# Varying a nanobody against Darcynin 2

The target was the bacterial protein Darcynin 2: MNIIQIVLLEFYPSWLALPRERRRAYAQGLEEIIAKHPDVKVRFCDSEAFPGSNFTDFLICETENLKSYHFMWEEIRDSTPYTQGYFKIKDVIMGAENAFQSYEKENLNL

The starting nanobody, numbered sequentially along its chain: EVQLVESGGGLVQAGGSLRLFCAASGFTDRTPPSSWLRQAPGKRREWVALIGSSDNLRYADSVKDRFTISRDNAKNTVSLQMNSLKPEDTAIYFCARMVKTGGWWFGTGDFYWGQGTQVTVSS

Here is the predicted structure of the unmutated complex.
């Protein structure tokens, strides 16, 4: 069963104040963490161009293995850009894709 | 059309060596992050090794100093050299490759998987 996670992020001005090379190196390290968990599909969306948002960016994550999602975030939370406070998780929305349809098929034979 | 095909698996005695290959076609990015994973019978899939966009290398503790990941950009292949093999290394080995869908500095995108290649290490 596929679980969708929408992860709302805030990147602080301290992140933008870093030299571009430093930001690229940190982003590359986060990319490596994501690449260790390829059963978690991750898409990054920039929201700063849309007025009224109380977050700067969000991720759309998908997986059938929540343990992989959890371990990926454990590593991200241990990474320097997170521990230095350059960004944080504002909120997370999770849902099971097609869960009602699966119940009807498996339990009600519909 | 994007495809990944693993090869180089087989039966080998403990202490022996194998080299796995992951051939990619249909990709336009020459240096995407690529990983090797393995799944032993009755166990969950586990990460083994990674080569990053800047050729940074990472290994799981269980294979460190025995396995070496490398990339051949001319052949569009990623390889895993496995030395000093143990029966615990018996698994189906998969390669996974990131395809970036944007120009963002945060490397995100879809992963593509191969079908896997069997490695069997006998005692």
């Amino acid at each position: 069963m596929n679980i969708i996670q929408i992860v709302l992020l805030e990147f602080y001005p301290s992140w933008l104040a870093l030299p571009r090379e430093r930001r690229r190196a940190y982003a590359q390290g986060l990319e490596e963490i994501i690449a260790k968990h390829p059963d978690v599909k991750v898409r990054f969306c920039d929201s700063e161009a849309f007025p009224g948002s109380n977050f700067t960016d969000f991720l759309i994550c998908e997986t059938e293995n929540l343990k992989s999602y959890h371990f990926m975030w454990e590593e991200i939370r241990d990474s320097t850009p997170y521990t230095q406070g350059y960004f944080k998780i504002k909120d997370v929305i999770m849902g099971a894709e097609n869960a009602f349809q699966s119940y009807e098929k498996e339990n009600l034979n519909l | 059309e994007v495809q990944l095909v693993e090869s180089g698996g087989g039966l080998v005695q403990a202490g022996g060596s194998l080299r796995l290959f992951c051939a990619a076609s249909g990709f336009t990015d020459r240096t995407p992050p690529s990983s090797w994973l393995r799944q032993a019978p009755g166990k969950r899939r586990e990460w083994v090794a990674l080569i990053g966009s800047s050729d940074n290398l990472r290994y799981a503790d269980s294979v460190k100093d025995r396995f070496t990941i490398s990339r051949d950009n001319a052949k569009n292949t990623v390889s895993l050299q496995m030395n000093s093999l143990k029966p615990e290394d018996t698994a189906i080995y998969f390669c996974a490759r990131m395809v970036k869908t944007g120009g963002w500095w945060f490397g995100t995108g879809d992963f593509y998987w191969g079908q896997g290649t069997q490695v069997t290490v006998s005692s």

Every structure here, and every gain, loss or tie, was computed rather than measured.

## CDR3 and the nanobody's flank

The first step was G109Y in the binder's CDR3, where glycine made only a backbone hydrogen bond to the target's Val42. Computed binding went up sharply, and the variant became the parent sequence for further mutations. Tyr109 kept that bond, lay against the target's Glu31, Ile34 and Val42, and hydrogen-bonded to Glu31. Its ring probably filled empty space between helix and strand.

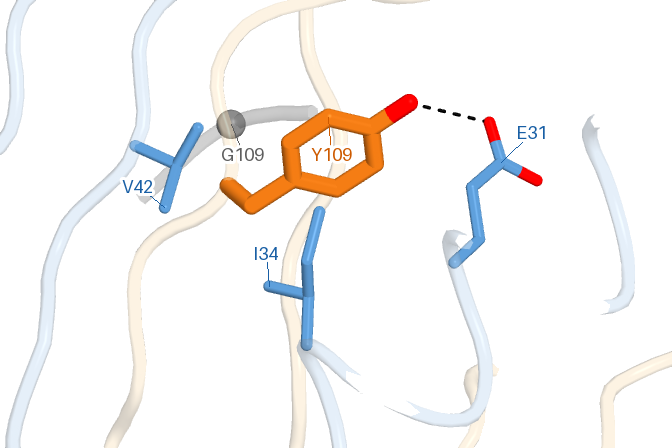
G109Y, with the old side chain in gray, the new one in orange, and target residues Glu31, Ile34 and Val42 in blue. Here and below, any dashes link polar atoms that lie close in one sampled model; the description keeps to bonds found in a majority of the models.

S35Y+R58N replaced a serine hydrogen-bonded to the backbone of the target's Ala35 and an arginine salt-bridged to its Glu32. The modelled interaction got much weaker. Tyr35 kept the hydrogen bond, but the salt bridge disappeared and the binder shifted position. Either the added bulk or the lost charge could have been responsible.

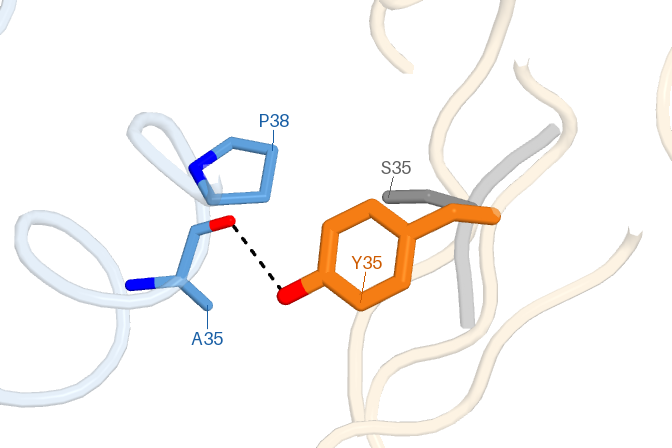
S35Y beside target Ala35 and Pro38, with the old binder overlaid on the new pose.

In S34T+A96V, the binder's Ser34 had no consistent partner, while Ala96 touched the target's Pro38. The pair was superior by the score and was carried forward. Thr34 also made no steady contact, and Val96 still met Pro38. Valine may have fitted the proline ring more snugly, though neither mutation was tested alone.

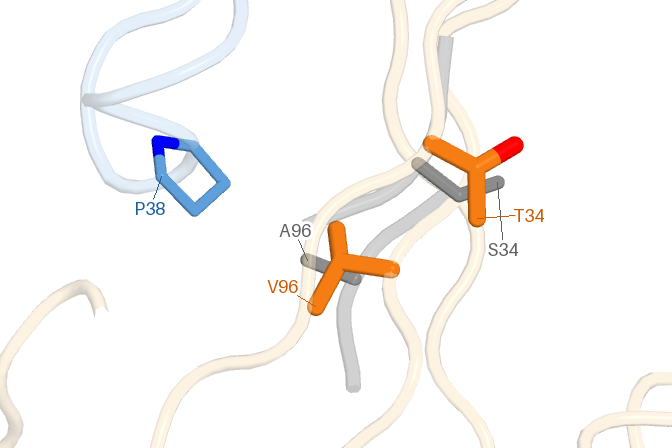
S34T+A96V, shown with target Pro38.

## Along the target's helix

M98N changed a methionine that rested on the target's Glu31, Ile34 and Ala35. Computed binding fell steeply. Asn98 reached only Ala35, suggesting that a short polar side chain could not cover the helix as the long, flexible methionine had.

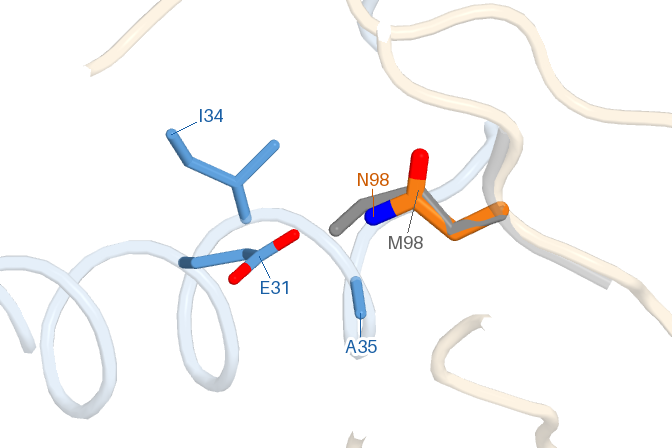
M98N facing target Glu31, Ile34 and Ala35.

Next came S35G+R58L. The binder's Ser35 now only grazed target Ala35, while Arg58 still paired with target Glu32. This variant was inferior by the score. Gly35 had no stable contact, and Leu58 touched Glu32 without complementing its charge. That loss was a plausible cause, although glycine may also have loosened the binder.

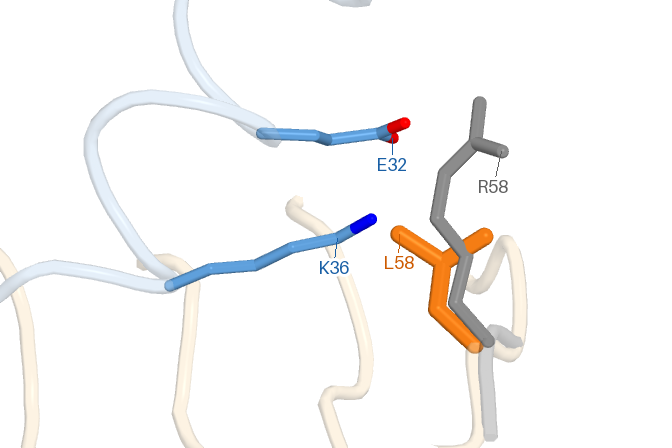
R58L near target Glu32 and Lys36.

P33I+M98K altered a proline that brushed the target's Ala35, along with the methionine on the helix. The modelled interaction weakened greatly. Ile33 and Lys98 both met target Glu31 and Ala35, but position 98 lost Ile34. Partly burying a lysine may have been costly even beside a glutamate, as may removing proline's rigidity.

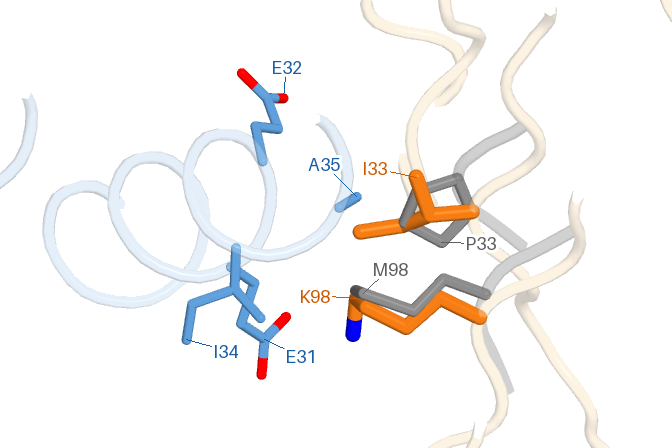
P33I+M98K with target Glu31, Glu32, Ile34 and Ala35.

## The CDR3 tip and the target's strand

S35N+S53N+F106I replaced two serines with marginal contacts and a phenylalanine nestled among the target's Phe11, Ala27, Leu30 and Phe44. Computed binding went down a long way. Asn35 bonded to the backbone of target Ala35, Asn53 stayed peripheral, and Ile106 retained only Leu30 and Phe44. An underfilled hydrophobic pocket seemed the likeliest explanation.

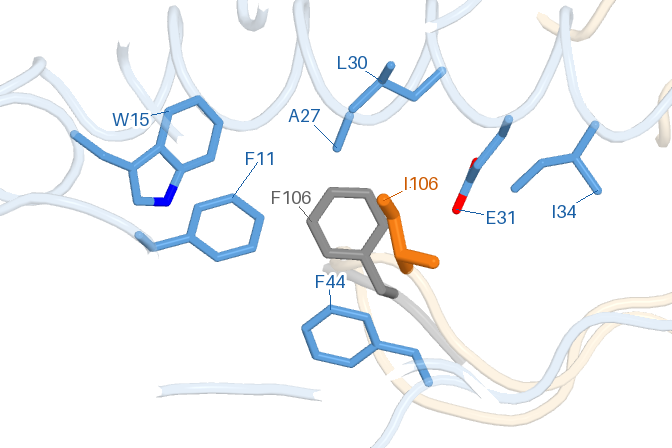
F106I among target Phe11, Trp15, Ala27, Leu30 and Phe44.

Before S53W+W104G+W105D, the binder's Ser53 skimmed target Gln28, Trp104 contacted target Arg24, and Trp105 lay against target Arg20, Arg23 and Arg24. The modelled interaction got stronger, and all three mutations joined the parent sequence. Trp53 leaned on Gln28 and made hydrogen bonds with Glu31 and Glu32 on the target, Gly104 had no steady partner, and Asp105 formed a salt bridge with Arg23. An acid plausibly suited this arginine-rich patch, but the step did not separate the contributions.

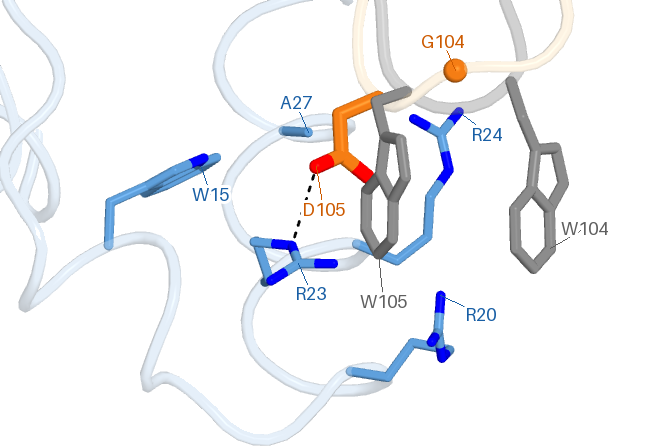
W104G+W105D near target Arg20, Arg23, Arg24 and Ala27.

D105W+T108Q+Y109L changed that aspartate, a threonine touching the target's Arg43, and the tyrosine between helix and strand. By the score, the result was far inferior. Trp105 could not form the salt bridge, Gln108 made only glancing contacts, and Leu109 lost target Glu31 while keeping its backbone bond. Several losses probably added up.

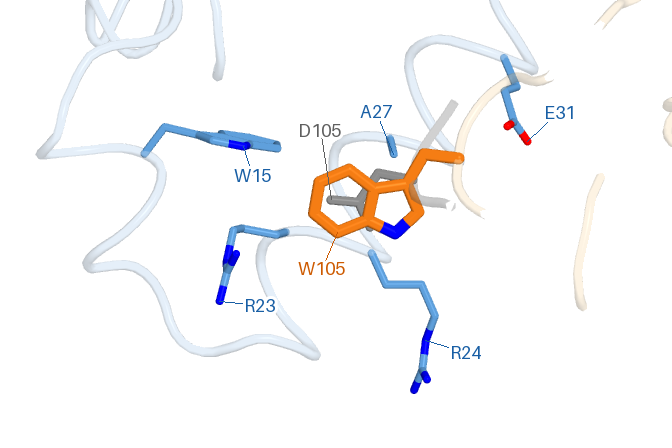
D105W with target Trp15, Arg23, Arg24 and Ala27.

G107L+D110Y involved a glycine whose backbone bonded to the target's Phe44 and an aspartate paired with its Lys41. There was a large drop in computed binding. Leu107 preserved the backbone bond, but Tyr110 merely rested against Lys41, and the binder's Asp105 lost its bridge to Arg23. The missing charge pairs, or strain from replacing glycine, could have accounted for it.

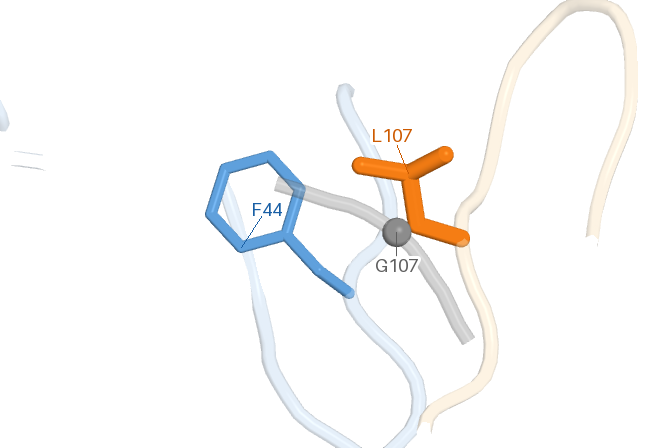
G107L beside target Phe44.

## The CDR2 edge

W53Q exchanged the tryptophan that contacted the target's Gln28, Glu31 and Glu32. Computed binding was essentially unchanged, and the parent sequence kept Trp53. Gln53 only brushed Gln28, while the binder's Ser54 regained a hydrogen bond to it. The tryptophan thus looked dispensable, hinting that the earlier triple mutation owed more to positions 104 and 105.

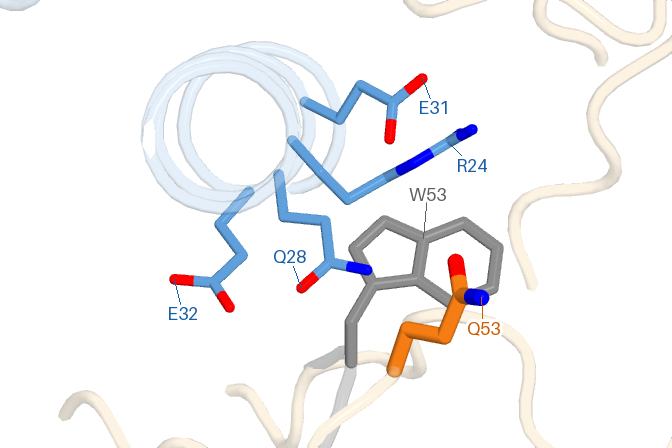
W53Q near target Gln28, Glu31 and Glu32.

S54Q altered the neighboring serine, which had only a faint contact with target Gln28. The modelled interaction held about level, and the mutation was not kept. Gln54 was just as loosely engaged, consistent with a tolerant position at the rim.

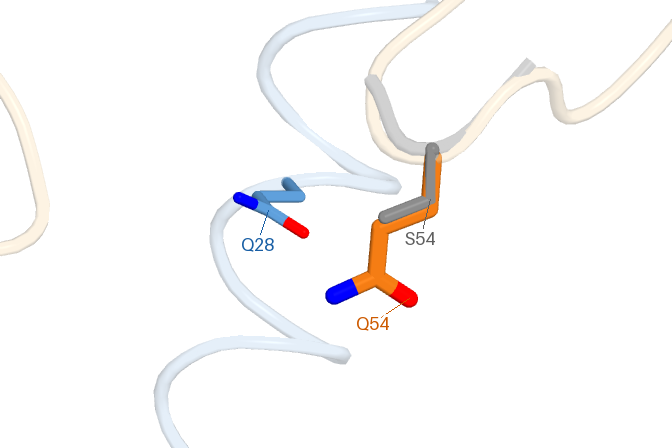
S54Q alongside target Gln28.

## Across CDR2 and CDR3

S54G+F106P combined that rim position with the phenylalanine, whose pocket now included the target's Trp15. The variant scored far below the parent sequence. Gly54 made no lasting contact, Pro106 touched only target Phe44, and the binder's Asp105 lost its salt bridge. Vacating the pocket probably mattered most, though proline may also have distorted the loop.

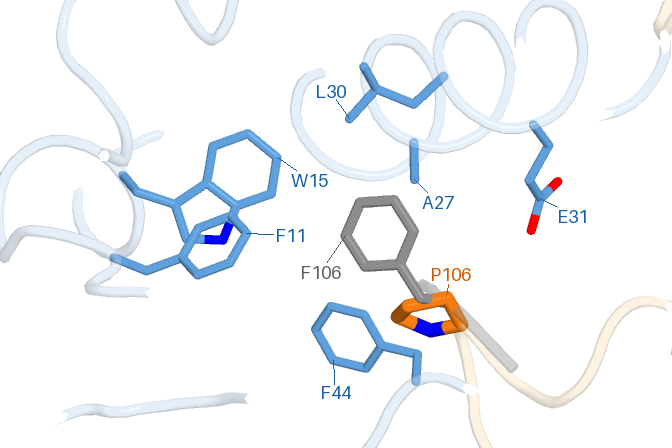
F106P with target Phe11, Trp15, Ala27, Leu30 and Phe44.

D105E+Y109P replaced the aspartate paired with target Arg23 and the tyrosine spanning target Glu31, Ile34 and Val42. The modelled interaction became far weaker. Glu105 maintained the salt bridge, but Pro109 kept only a contact with Val42, and the backbone bonds from binder positions 107 and 109 both vanished. Proline has no amide hydrogen to donate, so it likely disrupted pairing with the target's strand.

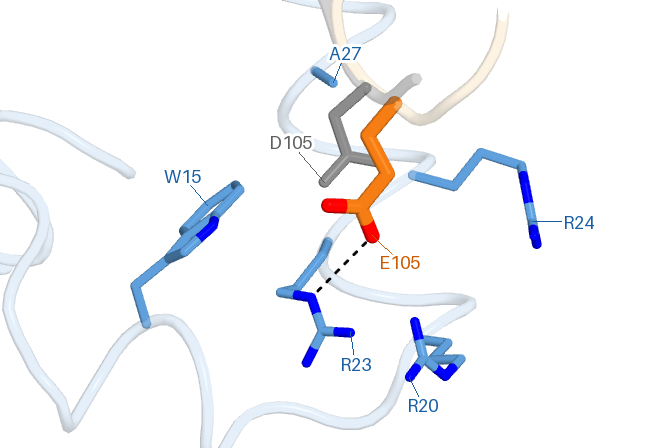
D105E near target Arg20, Arg23 and Arg24.

P33I+T108V+Y109F changed the same tyrosine, plus residues resting on the target's Ala35 and Arg43. Computed binding went down. Ile33 touched more of the helix, Val108 stayed on Arg43, and Phe109 kept everything except the hydrogen bond to target Glu31. The tyrosine hydroxyl may therefore have helped, but the other mutations and a lost salt bridge at binder Asp105 clouded that reading.

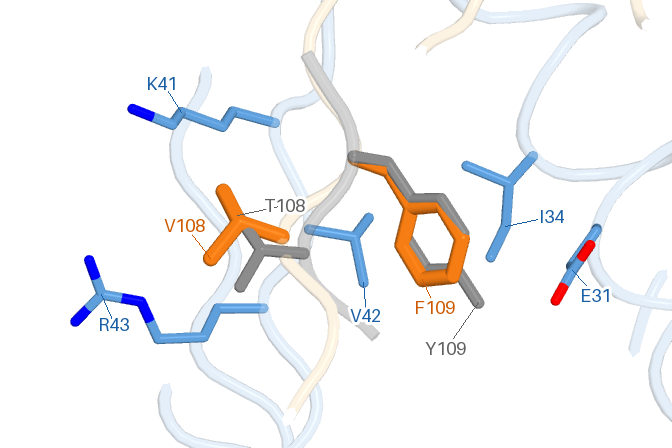
T108V+Y109F with target Glu31, Ile34, Val42 and Arg43.

L50T+R58H swapped a leucine lying on the target's Glu32 and Ala35, and the arginine bonded to its Glu32 and Gly29 backbone. The score called it roughly a tie, so the parent sequence stood. Thr50 made only light contacts, while His58 hydrogen-bonded to Glu32 and touched target Lys36. Since neither asparagine nor leucine had bonded to Glu32, a polar link there may have mattered more than a full charge.

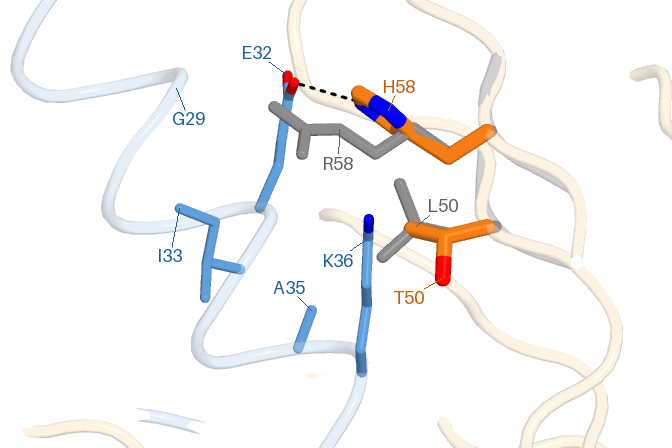
L50T+R58H near target Gly29, Glu32, Ala35 and Lys36.

M98L+Y109N replaced the methionine on target Glu31 and Ala35 and the tyrosine that also met Glu31. Computed binding dropped heavily. Leu98 scarcely reached Glu31, and Asn109 retained only the backbone bond to target Val42. Both shorter side chains apparently left the helix poorly covered.

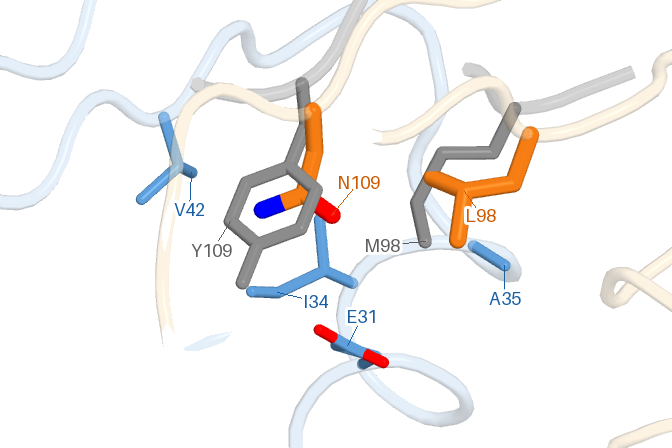
M98L+Y109N facing target Glu31, Ile34, Ala35 and Val42.

## The whole interface

The best design carried S34T+S53W+A96V+W104G+W105D+G109Y. It was far superior to the start by the score, and its interface was confidently predicted.

Its sequence was: EVQLVESGGGLVQAGGSLRLFCAASGFTDRTPPTSWLRQAPGKRREWVALIGWSDNLRYADSVKDRFTISRDNAKNTVSLQMNSLKPEDTAIYFCVRMVKTGGGDFGTYDFYWGQGTQVTVSS

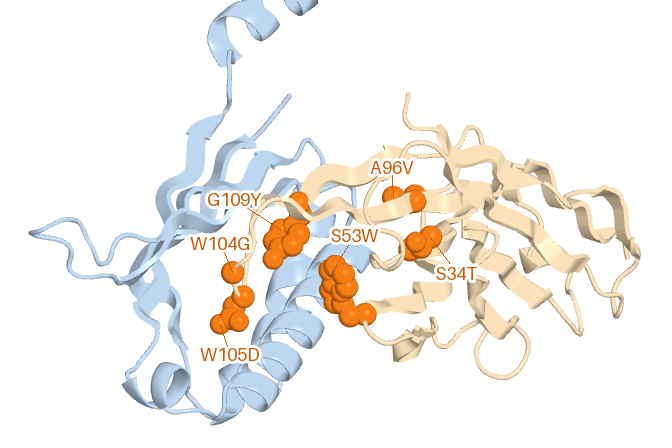
The final complex, with the target in pale blue, the binder in pale orange, and side chains that differ from the start as orange spheres.

For this target, the predictions favored a binder with a substantial CDR3 core: Phe106 in the hydrophobic pocket, Tyr109 between helix and strand, and a long, uncharged Met98 over the helix. Backbone bonds from binder positions 107 and 109 held the loop along the target's strand.

Around that core, the favored designs had acids at binder positions 105 and 110 facing target Arg23 and Lys41, a hydrogen-bonding partner for target Glu32 at position 58, and valine at 96 against target Pro38. These preferences, like that for Phe106, rested on combined mutations and were less certain. Binder positions 53 and 54 both tolerated glutamine. The predictions argued against shrinking the core side chains, putting proline at 106 or 109, and trading the paired acids for aromatic rings.